The target is a bacterial flavin reductase like domain-containing protein.

Target sequence: MAIPSPLVVVTTYKDNGKANATMQSWLTFAGEDGFYCIFSSVNKHQHMYSSIQNTKHLVINFPDKDNFLKCTNTIKNNGYDMDEISLSGLTAEPATKVNAPRIKECFLNLECEYVWEKELIPGADHVVMCVKVVNVCMDEEHFDESKRGRYGETGYLYNIHSPRDPKTGKEEDTYVGIIQKYATYDQLN

Starting minibinder sequence: SRIEMTAKSFLAILGLQRRAKKAKTEEELEDAIRRYGEIAKKEGGNEDVFEKFRDRAIERARQ

This is the structural model for those sequences.
């Protein structure tokens, strides 16, 4: 098993007005004076990148277990002329504060503005990209820890990155996980 | 139903939930509610949403 990371769908408007939806898990969150996401590997040749360059806006959408399979349809439905949200069986709605779509079925939507990027390695096809969260839309039952909450069977999903075979470079099947237990540092048993 | 809030309000409410879960006294709970509640309201939070989560933090702490 490899290192886990949050599993999300990034949504944008393409320059033709159609939705782009890209599954992402190479990311982390940061904050000092604000709330930020750092994507550690965004391919400059993907519709996600060009759409963000065009609009400077995006939404980070968090699926739960019940909606995960529909979100995986965005891998296959990635054509320029496609509305990748609706073709995947998901419901797009406009974001409140940014010029990007959000996925209604996802329990948490982080509406973001582009801040900066840097090539991962000089001359590479991938960039490290920082975005700022400016608005949060959330399903009430997931926000309420006494109902669904954000952890467990109906909470955050994590990609468990597939290791590559050191000889062939081939990836194994990727696992998806949930957090079953959480506590303060001194009470994790 | 869906709730909307600023990023700063979201972080403040998460901070309140964490502090309330760890609070050992009513004074610690009330301090958390006051501190993070003021931040959430000041940062343009939804008053109805904040009051709901404040009330739930109080209820949970007293269980």
């Amino acid at each position: 098993m490899a290192i886990p990371s949050p599993l999300v769908v990034v949504t944008t408007y393409k320059d033709n007005g159609k939705a782009n939806a890209t599954m992402q898990s190479w990311l982390t969150f940061a904050g000092e004076d604000g709330f930020y996401c750092i994507f550690s590997s965004v391919n400059k040749h993907q519709h996600m990148y060009s759409s963000i360059q065009n609009t400077k806006h995006l939404v980070i959408n968090f699926p739960d277990k019940d909606n995960f399979l529909k979100c995986t349809n965005t891998i296959k439905n990635n054509g320029y002329d496609m509305d990748e949200i609706s073709l995947s069986g998901l419901t797009a709605e406009p974001a409140t504060k940014v010029n990007a779509p959000r996925i209604k079925e996802c329990f948490l939507n982080l509406e973001c503005e582009y801040v900066w990027e840097k090539e991962l390695i000089p001359g590479a096809d991938h960039v490290v990209m920082c975005v700022k969260v400016v608005n949060v839309c959330m399903d009430e039952e997931h926000f309420d820890e006494s109902k669904r909450g954000r952890y467990g069977e109906t909470g955050y999903l994590y990609n468990i990155h597939s290791p590559r075979d050191p000889k062939t470079g081939k990836e194994e099947d990727t696992y998806v996980g949930i957090i079953q237990k959480y506590a303060t540092y001194d009470q994790l048993n | 139903s869906r709730i909307e809030m600023t990023a700063k309000s979201f972080l403040a409410i998460l901070g309140l939930q964490r502090r309330a879960k760890k609070a050992k006294t009513e004074e610690e709970l009330e301090d958390a509610i006051r501190r993070y509640g003021e931040i959430a309201k000041k940062e343009g939070g939804n008053e109805d949403v904040f009051e709901k989560f404040r009330d739930r933090a109080i209820e949970r702490a007293r269980q």

All structures here are modelled, so every effect on binding is a prediction rather than a measurement.

## Mutant 1: N46→D

Q: Binder N46 sits in a loop and makes no lasting contact with the target. What does N46→D do?

A: Predicted binding is essentially unchanged. The aspartate also stays clear of the target, which probably explains why its charge matters little. The starting sequence remains the working design.

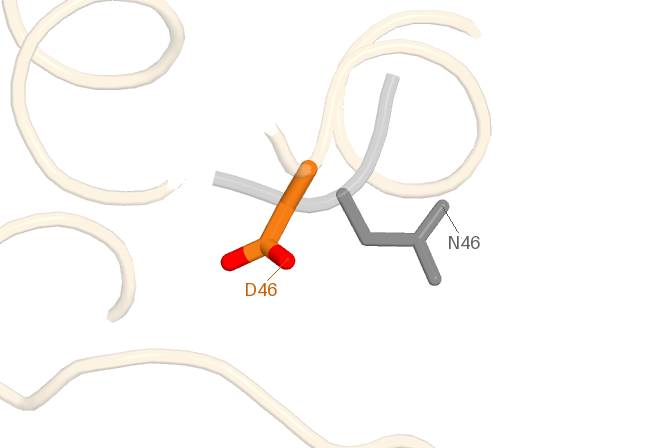
N46→D, with the old side chain gray and the new one orange; target residues, blue in close-ups, are too distant to appear here. The close-ups each come from a single predicted structure, whose polar contacts are dashed; the text counts only contacts that most of the models share.

## Mutant 2: R2→V + L14→E + F53→K

Q: R2, on the binder's strand, hydrogen-bonds to target N109 and the C106 backbone. Binder L14 in helix 1 grazes target F143 and R150, while binder F53 in helix 3 rests on that same phenylalanine. How does R2→V + L14→E + F53→K fare?

A: It ranks lower and is dropped. Binder E14 gains a salt bridge to target R150 and K53 still meets target F143, but V2 touches only target C137. Binder A7 and F10 also leave target F35. The lost hydrogen bonds and nonpolar packing may outweigh the new charge pair.

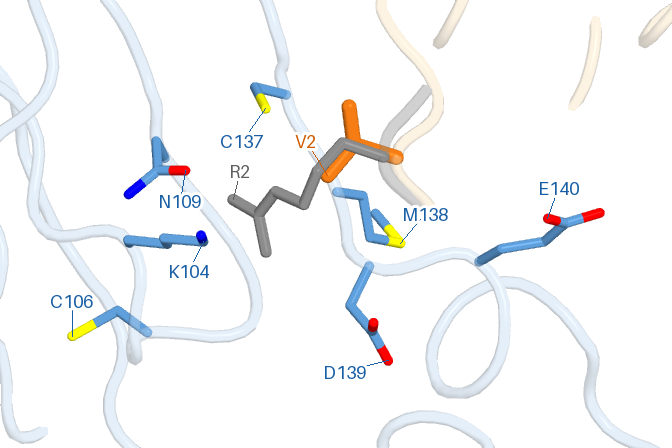
R2→V, with target residues including C106, N109, C137 and D139.

## Mutant 3: S9→T

Q: Binder S9, in helix 1, has no stable partner on the target. Does the extra methyl group of S9→T matter?

A: It is predicted to improve binding, and this mutant becomes the working design. T9 has no stable partner either, so its own contacts do not explain the gain. A small shift in the helix may contribute: binder L14 now lies against target F143, whose backbone accepts a hydrogen bond from binder Q17.

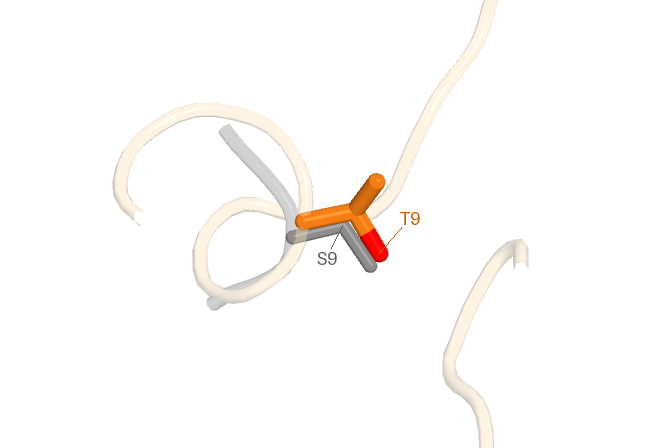
S9→T, with no target residue near enough to show.

## Mutant 4: R2→I + F10→E

Q: Binder R2 now forms a salt bridge with target E93 and hydrogen bonds with target N109 and the K104 backbone. Binder F10, in helix 1, nestles among target F35, L108, V136 and F143. What follows from R2→I + F10→E?

A: Predicted binding is reduced, so the working design stands. I2 keeps only the contact with target C137. E10 touches target F143 and pairs with target R150, but leaves the rest of the hydrophobic patch. A carboxylate probably suits that patch poorly, though the loss of the arginine's polar bonds may also count.

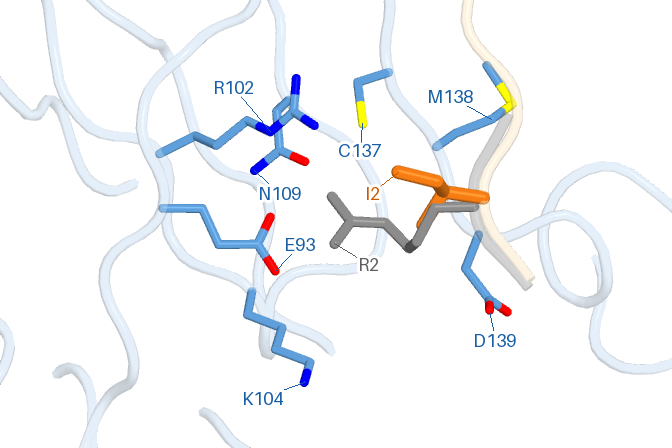
R2→I, with target residues including E93, K104, N109 and C137.

## Mutant 5: F10→L + F53→L + R56→M

Q: Binder F10 covers the hydrophobic patch. In helix 3, F53 leans on target E140 and F143, and R56 forms a salt bridge with target E140. What is the effect of F10→L + F53→L + R56→M?

A: The combination is predicted to be damaging and is not kept. L10 reaches only target F35. L53 and M56 both touch target F143, but the salt bridge is gone. Leucine may be too small to replace the aromatic rings, although the three effects cannot be separated.

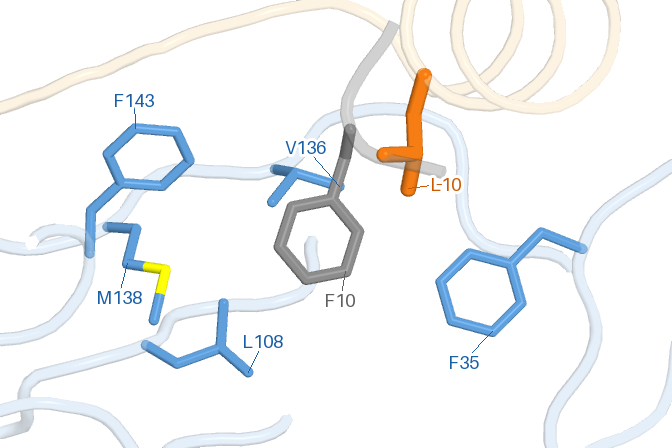
F10→L amid target F35, L108, V136, M138 and F143.

## Mutant 6: K41→R

Q: Binder K41, in helix 2, does not engage the target. How does K41→R compare with the working design?

A: It ranks about level and is not adopted. Arginine keeps the positive charge and finds no partner either, so the interface has little apparent reason to change.

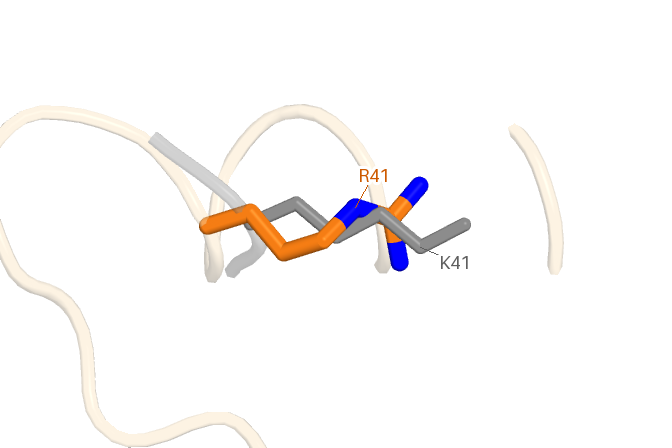
K41→R, with no target residue within drawing range.

## Mutant 7: F10→V + R56→F

Q: Binder F10 spans the patch from target F35 to F143, and binder R56 pairs with target E140. What happens with F10→V + R56→F?

A: The pair is predicted to impair binding and is set aside. V10 touches only target V136, F56 finds no lasting contact, and binder R2 loses its hydrogen bonds. A ring at position 56 apparently cannot make up for the lost packing and salt bridge.

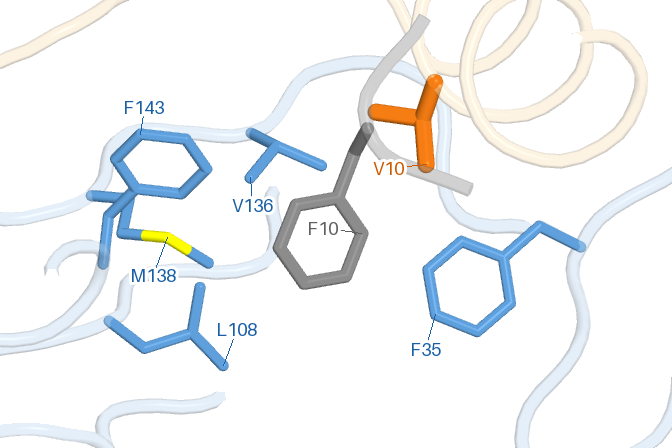
F10→V beside target F35, L108, V136, M138 and F143.

## Mutant 8: I3→V + T6→R + Y36→E

Q: On the binder's strand, I3 pairs backbone to backbone with target M138 and touches target E140, while T6 skims target V134, N135 and V136. Binder Y36, in helix 2, lies off the interface. How does I3→V + T6→R + Y36→E rank?

A: It ranks higher and becomes the working design. V3 keeps the backbone bond and, along with binder M5, settles against target M138. Binder R6 and A7 both hydrogen-bond to the backbone of target V134, while E36 stays off the interface. Extended pairing along the target's strand plausibly outweighs placing R6 near the positive target K97, but no single substitution can be credited.

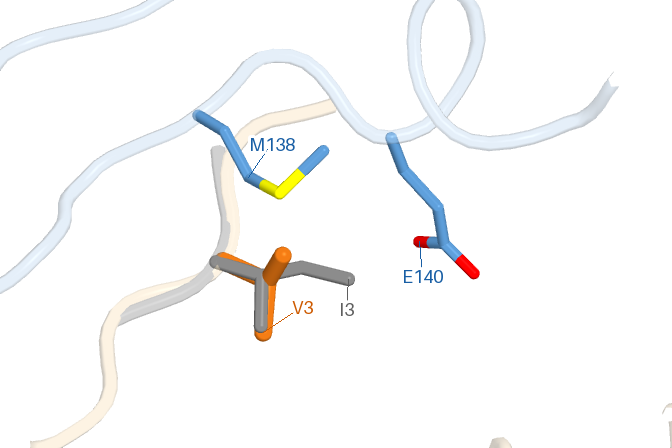
I3→V next to target M138 and E140.

## Mutant 9: M5→Q + F10→L + L11→I

Q: Binder M5 pairs with the backbone of target V136 and touches target M138. F10 now contacts target F35, V136, M138 and F143, and its helix neighbour L11 rests on target F35. What does M5→Q + F10→L + L11→I do?

A: Predicted binding is sharply reduced, and the mutant is discarded. It cannot be placed reliably on the target, so its contacts are unknown. Changing three nonpolar side chains together may undermine the hydrophobic centre of the interface.

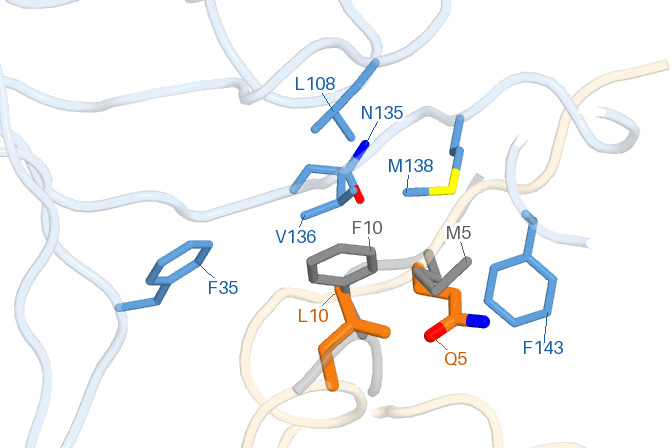
M5→Q and F10→L, with target F35, L108, N135, V136, M138 and F143.

## Mutant 10: R6→Q + K52→N

Q: Binder R6 bonds to the backbone of target V134 but lies near the like-charged target K97. Binder K52, in helix 3, forms a salt bridge with target E140. What comes of R6→Q + K52→N?

A: This mutant ranks far lower and is not kept. Q6 only brushes target V134 and N135, and N52 scarcely reaches target E140. Binder A7 loses its hold on target V134, and binder E43 its salt bridge to target K132. These losses seem to exceed any relief from charge repulsion.

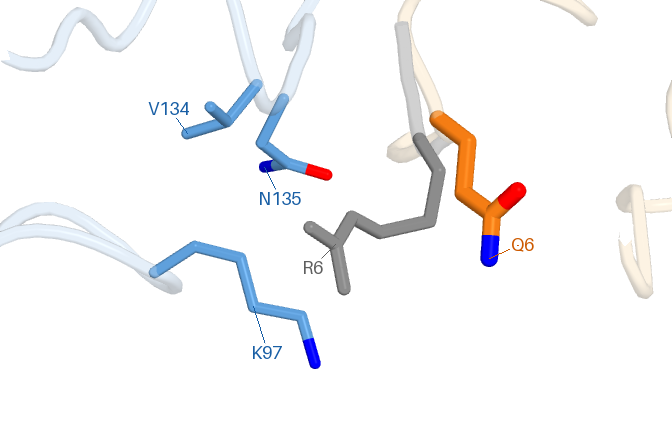
R6→Q near target K97, V134 and N135.

## Mutant 11: V3→M + R56→N

Q: Binder V3 meets target M138 through both backbone bonding and packing, and binder R56 pairs with target E140. How does V3→M + R56→N fare?

A: It is predicted to be severely damaging, so the working design stays. M3 spreads over target M138, E140 and F143, but binder F10 loses target M138 and F143, and N56 makes no lasting contact. The longer methionine may crowd out the ring, with the missing salt bridge a possible further cost.

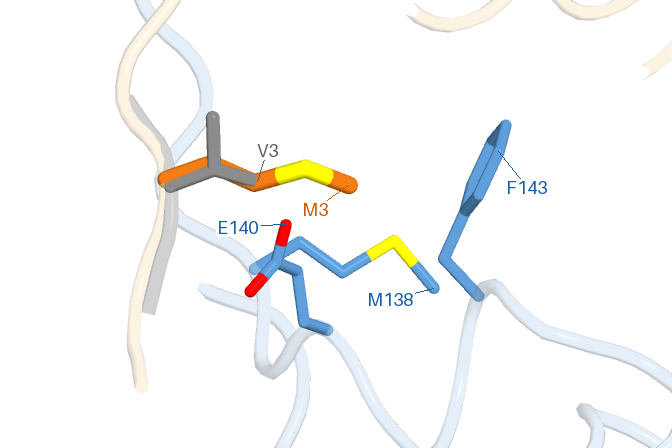
V3→M against target M138, E140 and F143.

## Mutant 12: L14→E

Q: Binder L14 lies against target F143, close to target R150. What does L14→E do on its own?

A: It is predicted to impair binding and is dropped. E14 forms a salt bridge with target R150, as in mutant 2, but gives up the contact with target F143. Binder R6 also loses its bond to target V134. A charge pair that must compete with water is probably worth less here than nonpolar cover for the ring.

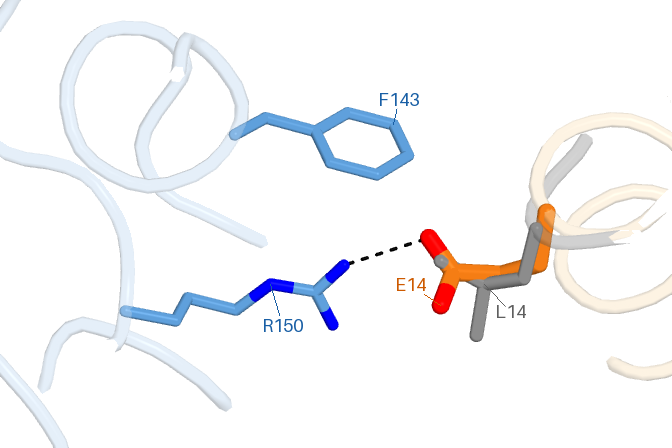
L14→E beside target F143 and R150.

## Mutant 13: V3→A + L11→S

Q: Binder V3 sits against target M138, and binder L11 against target F35. What is the effect of V3→A + L11→S?

A: Predicted binding is reduced, and neither substitution is kept. A3 retains the backbone bond to target M138 without the packing, and S11 hardly reaches target F35. Both side chains are likely too short for these nonpolar surfaces, though either could dominate the result.

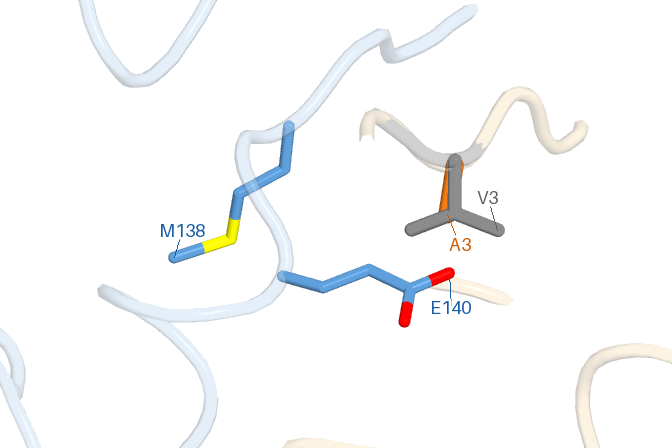
V3→A with target M138 and E140.

## Mutant 14: E38→A

Q: Binder E38, in helix 2, has no regular contact with the target. Does E38→A change anything?

A: It is predicted to be tolerated, with no clear gain, and is not carried forward. Binder Q17 picks up a contact with target E145, but A38 remains off the interface, where the charge seems dispensable.

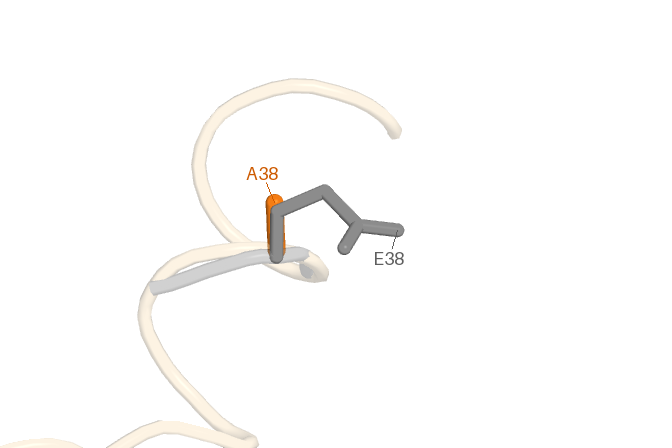
E38→A, with no target residue close enough to appear.

## Mutant 15: F10→I + F53→H + R56→K

Q: Binder F10 fills the hydrophobic patch, F53 touches target E140 and F143, and R56 pairs with target E140. Where does F10→I + F53→H + R56→K rank?

A: It ranks far lower and is discarded. No dependable binding arrangement emerges, so contacts cannot explain the result. Since lysine preserves the charge, losing both phenylalanines is a plausible cause, consistent with mutant 5.

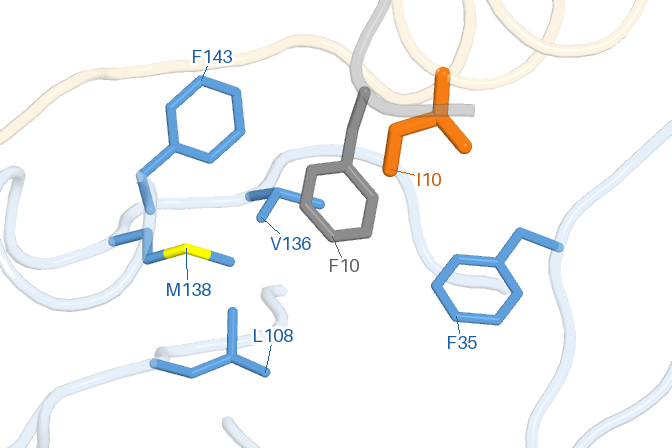
F10→I, shown with target F35, L108, V136, M138 and F143.

## Mutant 16: K8→M + E51→A

Q: Binder K8, in helix 1, forms a salt bridge with target D33 and hydrogen-bonds to its backbone. Binder E51, in helix 3, has no steady partner on the target. What follows from K8→M + E51→A?

A: The pair is predicted to be advantageous and enters the working design. M8 trades the bonds to target D33 for packing against target G34, while A51 makes no lasting contact. Binder A7 regains target F35, and M5 moves from target M138 to F143. A nonpolar side chain may seat the helix better by this target loop, although E51→A could contribute indirectly.

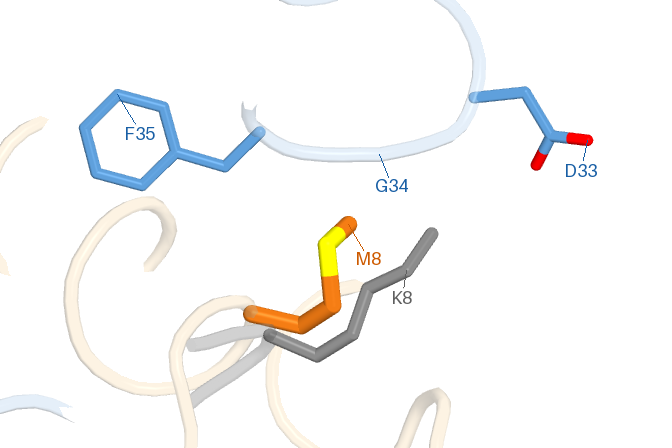
K8→M alongside target D33, G34 and F35.

## Mutant 17: K21→R + E38→A

Q: Neither binder K21 in helix 1 nor E38 in helix 2 holds a contact with the target. What does K21→R + E38→A do?

A: Predicted binding is about the same, and the working design is retained. Binder L14 loses a contact with target R150, but neither new side chain engages the target, which probably accounts for the neutral result.

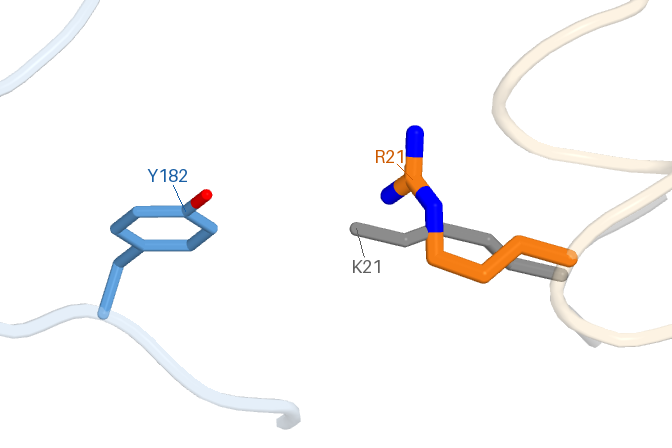
K21→R, with target Y182 nearby.

## What the predictions favor

The best design is mutant 16, which ranks far higher than the start and carries I3→V + T6→R + K8→M + S9→T + Y36→E + E51→A.

Final sequence: SRVEMRAMTFLAILGLQRRAKKAKTEEELEDAIRREGEIAKKEGGNEDVFAKFRDRAIERARQ

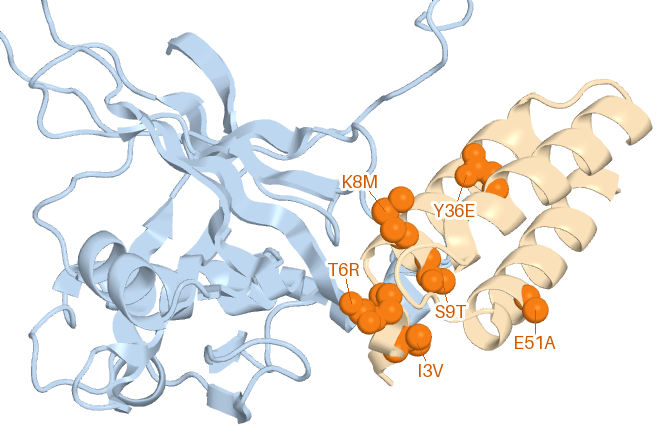
The final complex, with the target pale blue, the binder pale orange and side chains that differ from the start as orange spheres.

The predictions favor a binder whose first seven residues pair with the target backbone at V134, V136, M138 and E140. Along this stretch they favor arginine at binder positions 2 and 6 for hydrogen bonding, a compact valine at 3 and methionine at 5.

In helix 1, they favor phenylalanine at 10 to span the target's hydrophobic patch, flanked by leucines at 11 and 14 against target F35 and F143. Methionine suits position 8, and threonine at 9 appears to help indirectly. In helix 3, they favor F53 against target F143, with K52 and R56 offering positive charge to target E140. Most of these preferences are inferred from combined substitutions.

The changes to avoid are smaller or polar side chains on the hydrophobic patch, even where they gain a salt bridge to target R150, and loss of the strand's hydrogen bonds or the charge pairs with target E140. The substitutions tried at binder positions 21, 38, 41 and 46 leave predicted binding about where it is.